The target is the capsular polysaccharide assembling protein CapF C-terminal domain-containing protein, from Bacteria candidate phyla.

Target sequence: MDGLTFGVVEKPVYVRRDDRGVFEELINTGRWESVIAGRMAEGAVMGHHYHHHTIVFFFLLEGRSRIITVDVDTKARHEYEIRAGQGFVFRPSEARAIIHREDVRFLMLKSHRFDPQAPDLIDYQVS

Starting nanobody, numbered sequentially: QVQLVESGGGLVQAGGSLRLSCAASGIIVSQMIMAWYRQDPGKQRALVARIFTESNKNYDDSVKGRFTISRDNAKNTVHLQMNSLKPEDTAVYYCNARDRSGELDYWGQGTQVTVSS

The predicted pose of the binder on its target:
């Protein structure tokens, strides 16, 4: 993925504000086949898996989340706190848990659509 | 309003068989990734079997050749046929449904399977 940076996305790529409102370009690199928008209550958890090739961009529109990653090859574990206006780009081999610390609104983009004939989803309990 | 209700657990002698069933409502099992997990006391739930399609299923190595996961789409039900049961198969078994993104799980309440030697 040319130009794509993994890890914490500290802020949108571009923000424009004028009398009509605010326009934010959240990400302008990568190739995305699935776009998910959602809301989750405080305490809800997403994840507990990794991928062989799917890249995931997660972005908070509202709220706060804790992100835990485990590199499935090295077992390196990292934790992050992100808030509204921030996101995270997961490497395929990073098993993840996303723990919502408040009610959230979010976007999640995936580089590959779900294919039940060749699923790219491997269970990994992140603790 | 998603509900997963397991049945078919119980006590069985080693070498015997059980058929677990999971009746689903609020979802359509053919549109979900359906699975069975087990939980031993003090441990995390572990995958036993998962079905993506009738031709694409995953099994834990310890149950391959003995257990079979299947779906009955007309009855909106998932099954786990458990053959040649061993005492180490003793656990609480849970039905799991996962959306196509892989991010959201639904769980049943579990059914106890006990295999006596």
């Amino acid at each position: 993925m040319d130009g794509l940076t993994f890890g914490v996305v500290e802020k949108p790529v571009y923000v424009r504000r004028d009398d009509r409102g605010v326009f934010e370009e959240l990400i302008n690199t990568g190739r995305w086949e699935s776009v998910i928008a959602g809301r989750m209550a405080e305490g809800a958890v997403m994840g507990h898996h990794y991928h062989h090739h799917t890249i995931v961009f997660f972005f908070l529109l509202e709220g706060r989340s804790r992100i835990i990653t485990v590199d499935v090859d090295t077992k390196a574990r990292h934790e992050y706190e992100i808030r509204a206006g921030q996101g995270f780009v997961f490497r395929p081999s990073e098993a993840r848990a996303i723990i919502h610390r408040e009610d959230v609104r979010f976007l999640m983009l995936k580089s590959h659509r779900f294919d039940p004939q060749a699923p790219d989803l491997i269970d990994y309990q992140v603790s | 309003q998603v509900q997963l209700v397991e049945s078919g657990g119980g006590l069985v002698q080693a070498g015997g068989s059980l058929r677990l069933s999971c009746a689903a409502s609020g979802i359509i099992v053919s549109q979900m990734i359906m699975a069975w997990y087990r939980q031993d006391p003090g441990k995390q739930r572990a995958l036993v079997a998962r079905i993506f399609t009738e031709s694409n299923k995953n099994y834990d190595d310890s149950v391959k050749g003995r257990f079979t996961i299947s779906r009955d789409n007309a009855k909106n039900t998932v099954h786990l046929q458990m053959n040649s049961l061993k005492p180490e198969d003793t656990a609480v078994y849970y039905c799991n449904a996962r959306d196509r993104s892989g991010e959201l799980d639904y769980w049943g309440q579990g059914t106890q399977v006990t295999v006596s030697s």

All structures and effects on binding were computed, not measured.

## Design 1

F52->Y in CDR2 was paired with R100->H in CDR3. The phenylalanine had rested on target P119, and the arginine on target F114. Predicted affinity increased, and both mutations entered the running best. H100 kept the F114 contact, while Y52 spanned target F114, P116 and P119. Broader packing against these nonpolar rings probably helped, though neither mutation was tested alone.

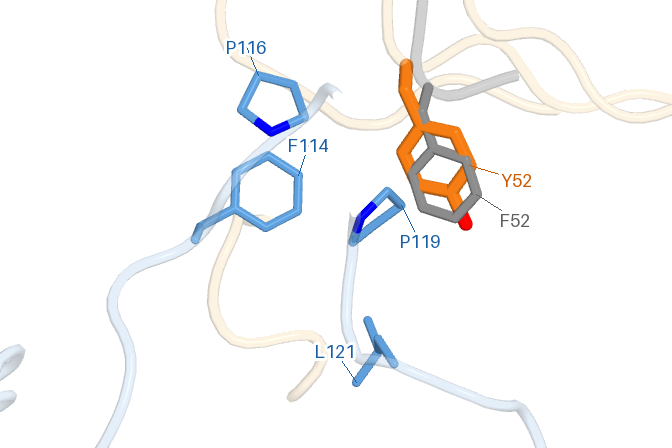
F52->Y near target F114, P116 and P119, with the old side chain gray, the new one orange and target residues blue. Here and below, any dashes link polar atoms that lie close in one sampled model; the text counts only contacts that most of the models share.

## Design 2

Y52->W enlarged the ring lying on target F114, P116 and P119, and R98->E reversed a CDR3 charge paired with target D123. The pair was predicted to destabilize the complex severely. No reliable pose emerged. Glutamate would be expected to repel D123, and tryptophan may have been too bulky.

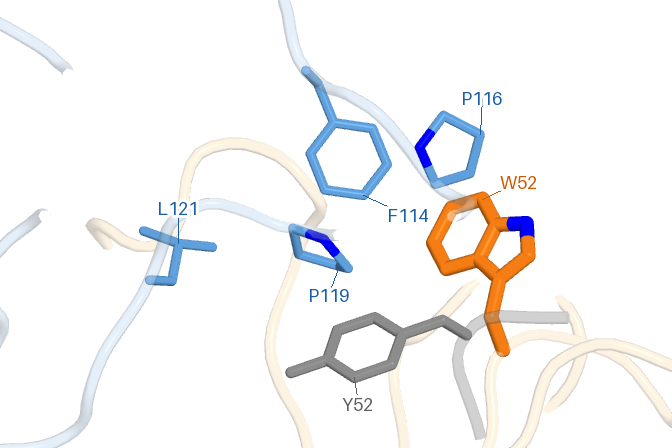
Y52->W beside target F114, P116 and P119.

## Design 3

This design combined I33->L in CDR1 with T53->I, N56->T and G102->R. On the target, I33 had touched F114, T53 had packed on P116 and hydrogen-bonded to Q117, N56 had bonded to the P116 backbone, and the G102 backbone to H49. It was far inferior by the score and could not be placed confidently. Isoleucine lacks the hydroxyl of T53, and arginine may not fit where glycine sat, but the cause remained uncertain.

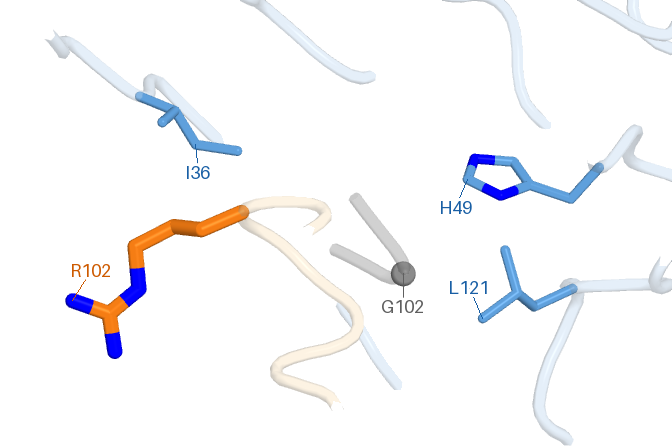
G102->R near target I36, H49 and L121.

## Design 4

R50->H in CDR2 and R98->H in CDR3 replaced both arginines that formed salt bridges with target D123. Predicted affinity fell sharply, and the binding mode was unresolved. Histidine is shorter and mostly uncharged at neutral pH, so it probably could not sustain those bridges.

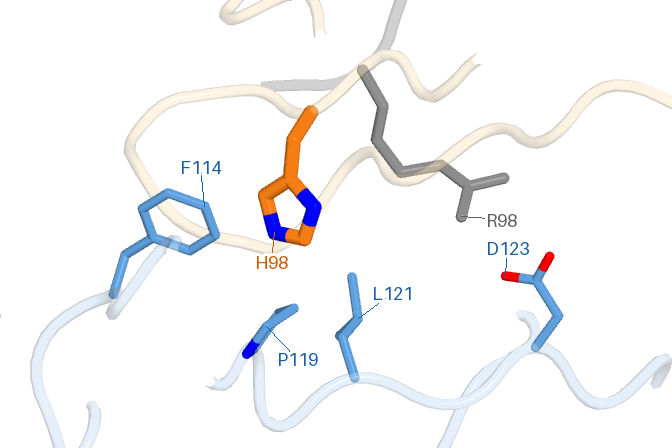
R98->H near target L121 and D123.

## Design 5

S55->T altered a CDR2 residue that grazed target Q117, and E103->D shortened a CDR3 acid. The glutamate had packed on target M46 and M108, hydrogen-bonded to the G47 backbone and H49, and formed salt bridges with R96 and K110. The mutations were predicted to be beneficial and joined the running best. T55 still only grazed Q117, and D103 retained just the M46 and G47 contacts. The shorter contact list did not explain the gain.

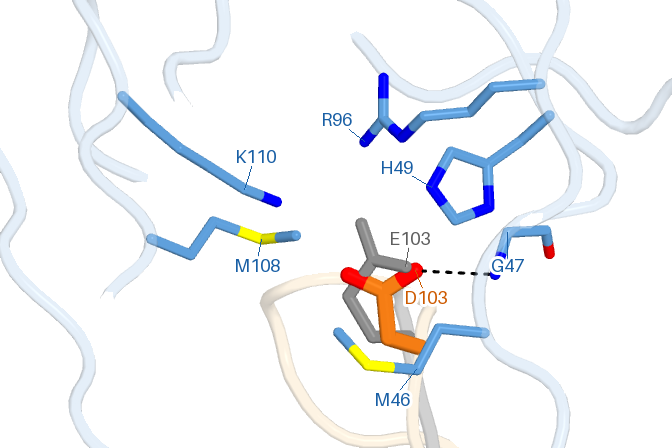
E103->D among target M46, G47, H49, R96, M108 and K110.

## Design 6

T53->I accompanied S101->Y, G102->L and L104->Q in CDR3. T53 had engaged target P116 and Q117, and the G102 backbone had bonded to target H49. S101 had brushed target I36, H49, K110 and L121, and L104 target M40. The set was predicted to be strongly deleterious, with no dependable pose. Two large side chains may have crowded the CDR3 loop, and the T53 hydroxyl was also gone.

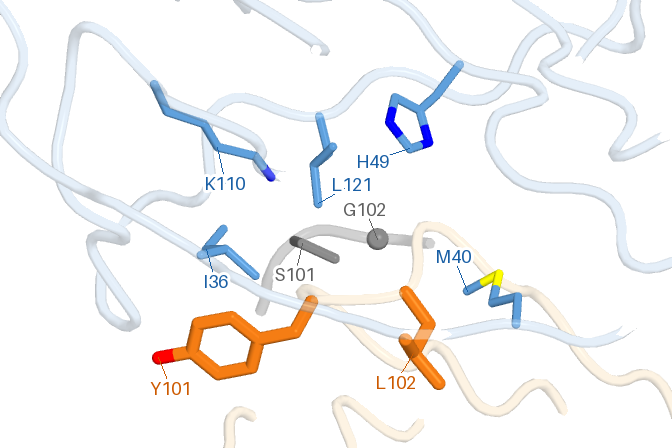
S101->Y and G102->L near target I36, H49 and K110.

## Design 7

The mutations were Y52->H, N56->Q, G102->Y and D103->G. On the target, Y52 had covered F114, P116 and P119, N56 had bonded to the P116 backbone, G102 to H49, and D103 had held M46 and G47. Predicted affinity decreased steeply. Without a trustworthy pose, no single mutation could be blamed, although all three designs that replaced G102 had lost a clear binding mode.

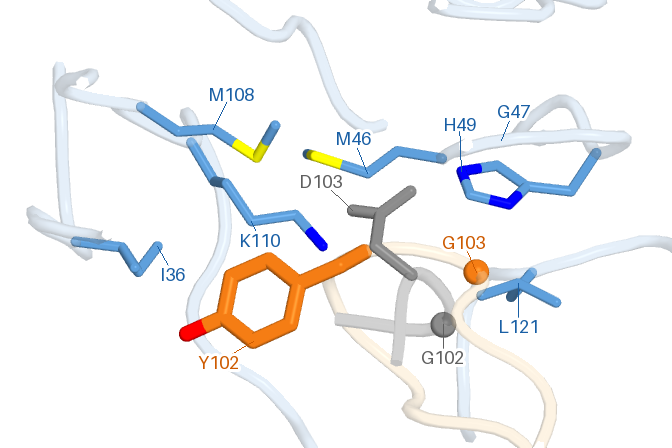
G102->Y and D103->G near target M46, G47 and H49.

## Design 8

Y52->H shrank the ring on target F114, P116 and P119, while D103->E lengthened the acid at target M46 and G47. By the score, this design was far inferior. E103 regained its earlier bonds and salt bridges, but H52 touched only P119. Lost ring packing was a plausible cause, though the glutamate may have contributed.

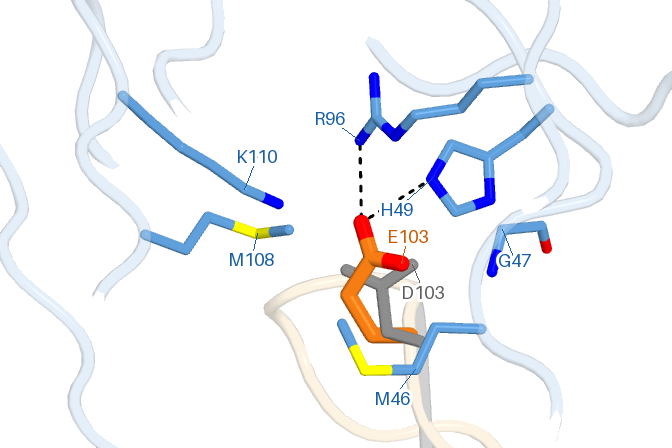
D103->E among target M46, G47, H49, R96, M108 and K110.

## Design 9

T53->S removed a methyl group at target P116 and Q117, and H100->R restored the original residue against target F114. Predicted affinity decreased. S53 kept the Q117 hydrogen bond but no longer packed. R100 still touched F114, whereas binder Y52 lost that contact, so thinner packing may have accounted for the decline.

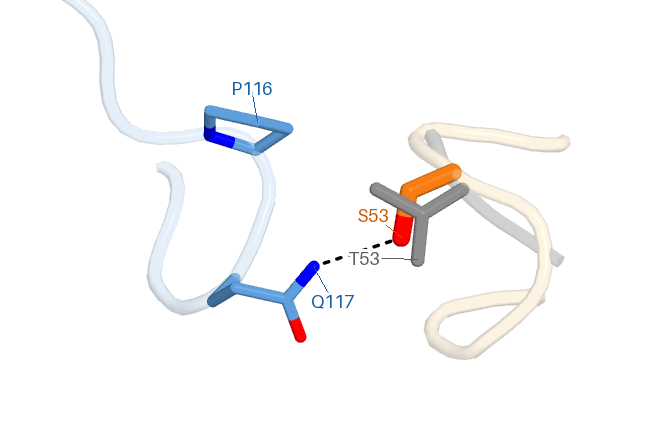
T53->S beside target P116 and Q117.

## Design 10

T55->L and S101->G changed two lightly engaged residues, the first near target Q117 and the second near target I36, H49, K110 and L121. Together they were predicted to destabilize the complex greatly. L55 found no stable partner, the G101 backbone bonded to target K110, and binder D103 rearranged its contacts, gaining a salt bridge to target R96. These contacts did not explain the loss, though glycine may have loosened the loop.

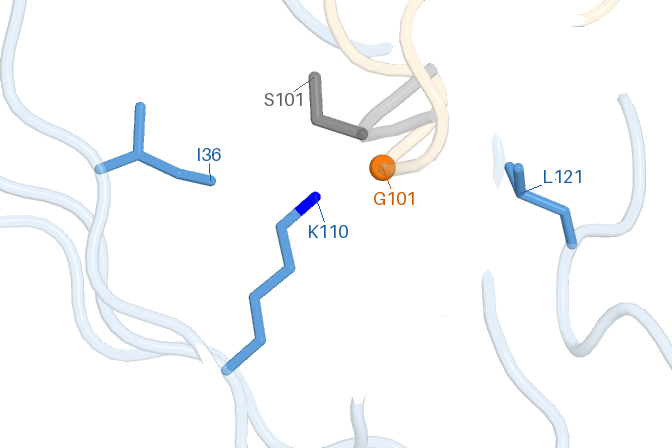
S101->G near target I36, K110 and L121.

## Design 11

S30->D and Q31->E in CDR1 and N58->E in CDR2 added acids at positions without lasting target contacts. L104->V trimmed a residue that brushed target M40. The combination was predicted to stabilize the complex and became the running best. The acids made no persistent contacts either, and V104 remained at the edge of M40. Longer-range electrostatics or loop shape may have mattered, but the contacts offered no explanation.

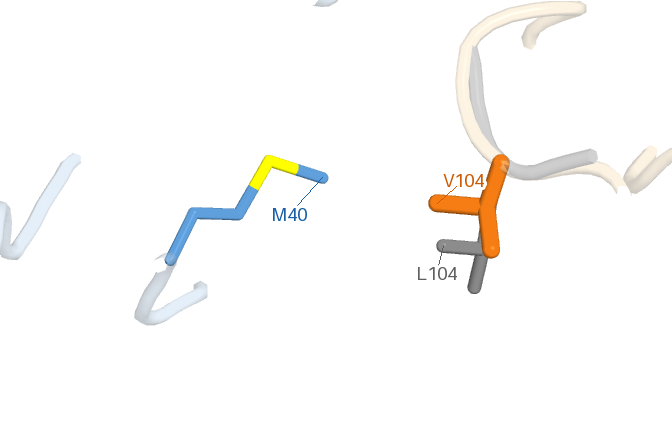
L104->V beside target M40.

## Design 12

Y52->I removed the aromatic ring from target F114, P116 and P119, and V104->A shortened the side chain near target M40. A large decrease in predicted affinity followed. I52 reached the same three residues, and A104 still grazed M40. Binder T53 and S101 lost hydrogen bonds to target Q117 and H49, while other polar contacts formed. Isoleucine perhaps matched this surface less well than a flat ring.

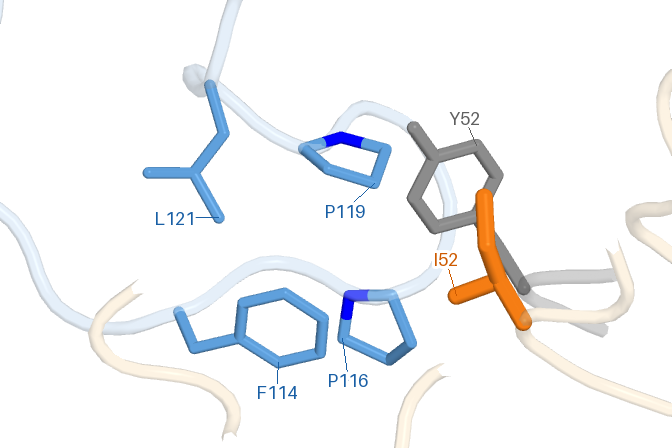
Y52->I against target F114, P116 and P119.

## Design 13

T55->S and H100->R reverted the residues skimming target Q117 and resting on target F114. The reversions were predicted to be deleterious. S55 gained a hydrogen bond to Q117, and binder D103 a salt bridge to target R96. As in design 9, R100 touched F114 while binder Y52 lost it, suggesting that histidine better accommodated the tyrosine.

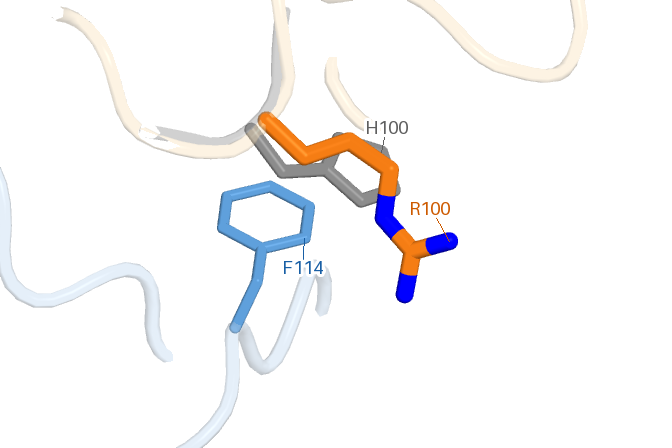
H100->R beside target F114.

## Design 14

CDR3 received R98->W, H100->L, S101->Y and D103->Q. On the target, R98 had paired with D123, H100 had packed on F114, the S101 backbone had bonded to H49, and D103 had engaged M46 and G47. The result was far inferior by the score. W98 packed on target H49, L121 and D123, L100 kept F114, Y101 reached I36, K110 and F114, and Q103 added M108 and H49. The extra contacts apparently could not offset losses that included the R98 salt bridge.

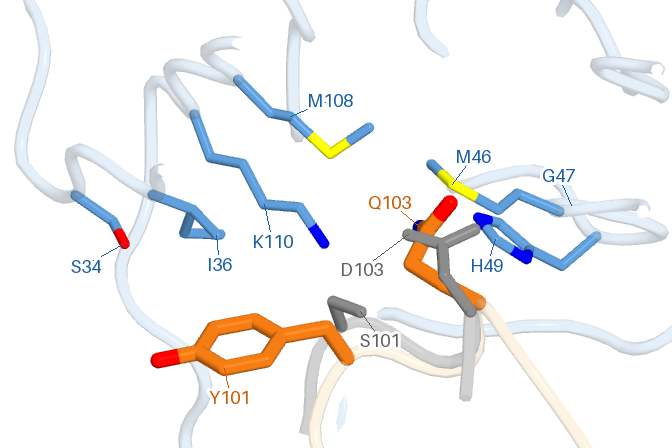
D103->Q and S101->Y near target I36, M46, H49 and K110.

## Design 15

T53->G and N56->I changed two polar CDR2 residues. T53 had packed on target P116 and Q117 and bonded to Q117, while N56 had bonded to the backbone of both. Predicted affinity dropped substantially. G53 hardly reached the target, I56 merely packed on Q117, and binder Y52 slipped off target F114. Neither new residue has a side chain that can hydrogen-bond, which probably weakened the hold on this loop.

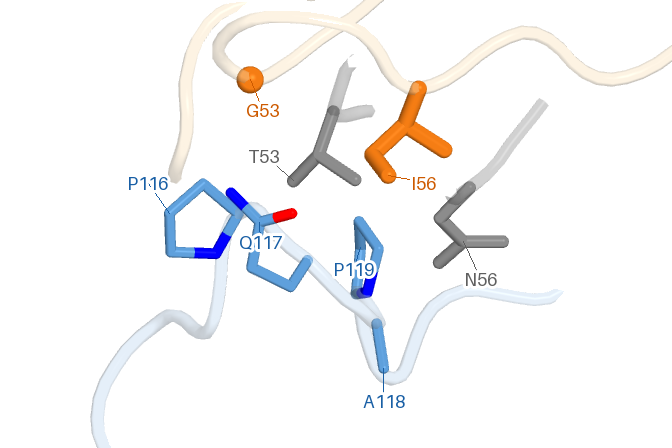
N56->I and T53->G beside target P116 and Q117.

## Design 16

S101->L replaced a residue whose backbone bonded to target H49, and D103->A removed the acid at target M46 and G47. The pair was predicted to be highly deleterious. L101 packed on target I36 and bonded through its backbone to K110, but A103 only skimmed M40, V45 and M46. Binder Y52 also lost target F114. Losing the G47 hydrogen bond may have unseated CDR3.

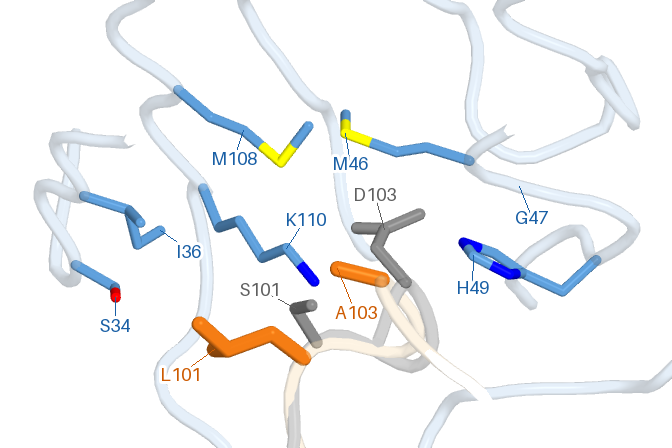
S101->L and D103->A near target I36, M46, G47 and K110.

## Overall best

Design 11 was the best overall, far superior to the start by the score and with a confidently predicted interface. It carried S30->D, Q31->E, F52->Y, S55->T, N58->E, R100->H, E103->D and L104->V.

Final sequence: QVQLVESGGGLVQAGGSLRLSCAASGIIVDEMIMAWYRQDPGKQRALVARIYTETNKEYDDSVKGRFTISRDNAKNTVHLQMNSLKPEDTAVYYCNARDHSGDVDYWGQGTQVTVSS

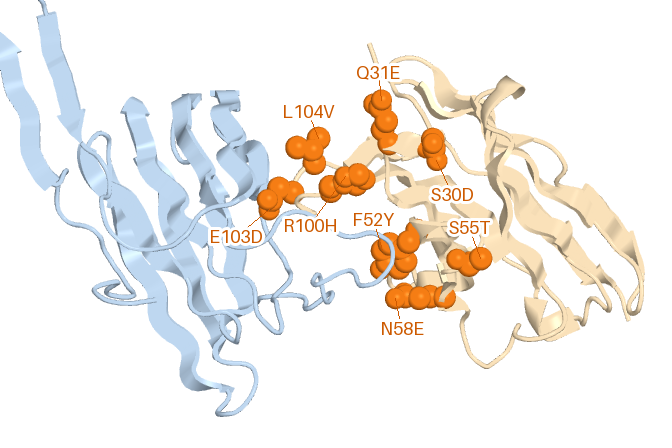
The final complex, with the target pale blue, the binder pale orange and side chains that differ from the start as orange spheres.

## What the predictions favored

The predictions favored ring packing on target F114, P116 and P119, supplied by binder Y52 with H100 and I33 also on F114. They favored arginines at binder positions 50 and 98 to pair with target D123, and compact polar residues, T53 and N56, to hydrogen-bond along target P116 and Q117. In CDR3, the preferred arrangement was a small S101 and G102 near target H49, followed by a short acid, D103, at target M46 and G47.

Designs fared worse when they removed the D123 salt bridges, put tryptophan, histidine or isoleucine at binder position 52, stripped the polar groups from 53 and 56, enlarged 101 or 102, or neutralized 103. Because mutations always came in groups, these preferences remained inferences, and more contacts alone did not reliably raise predicted affinity.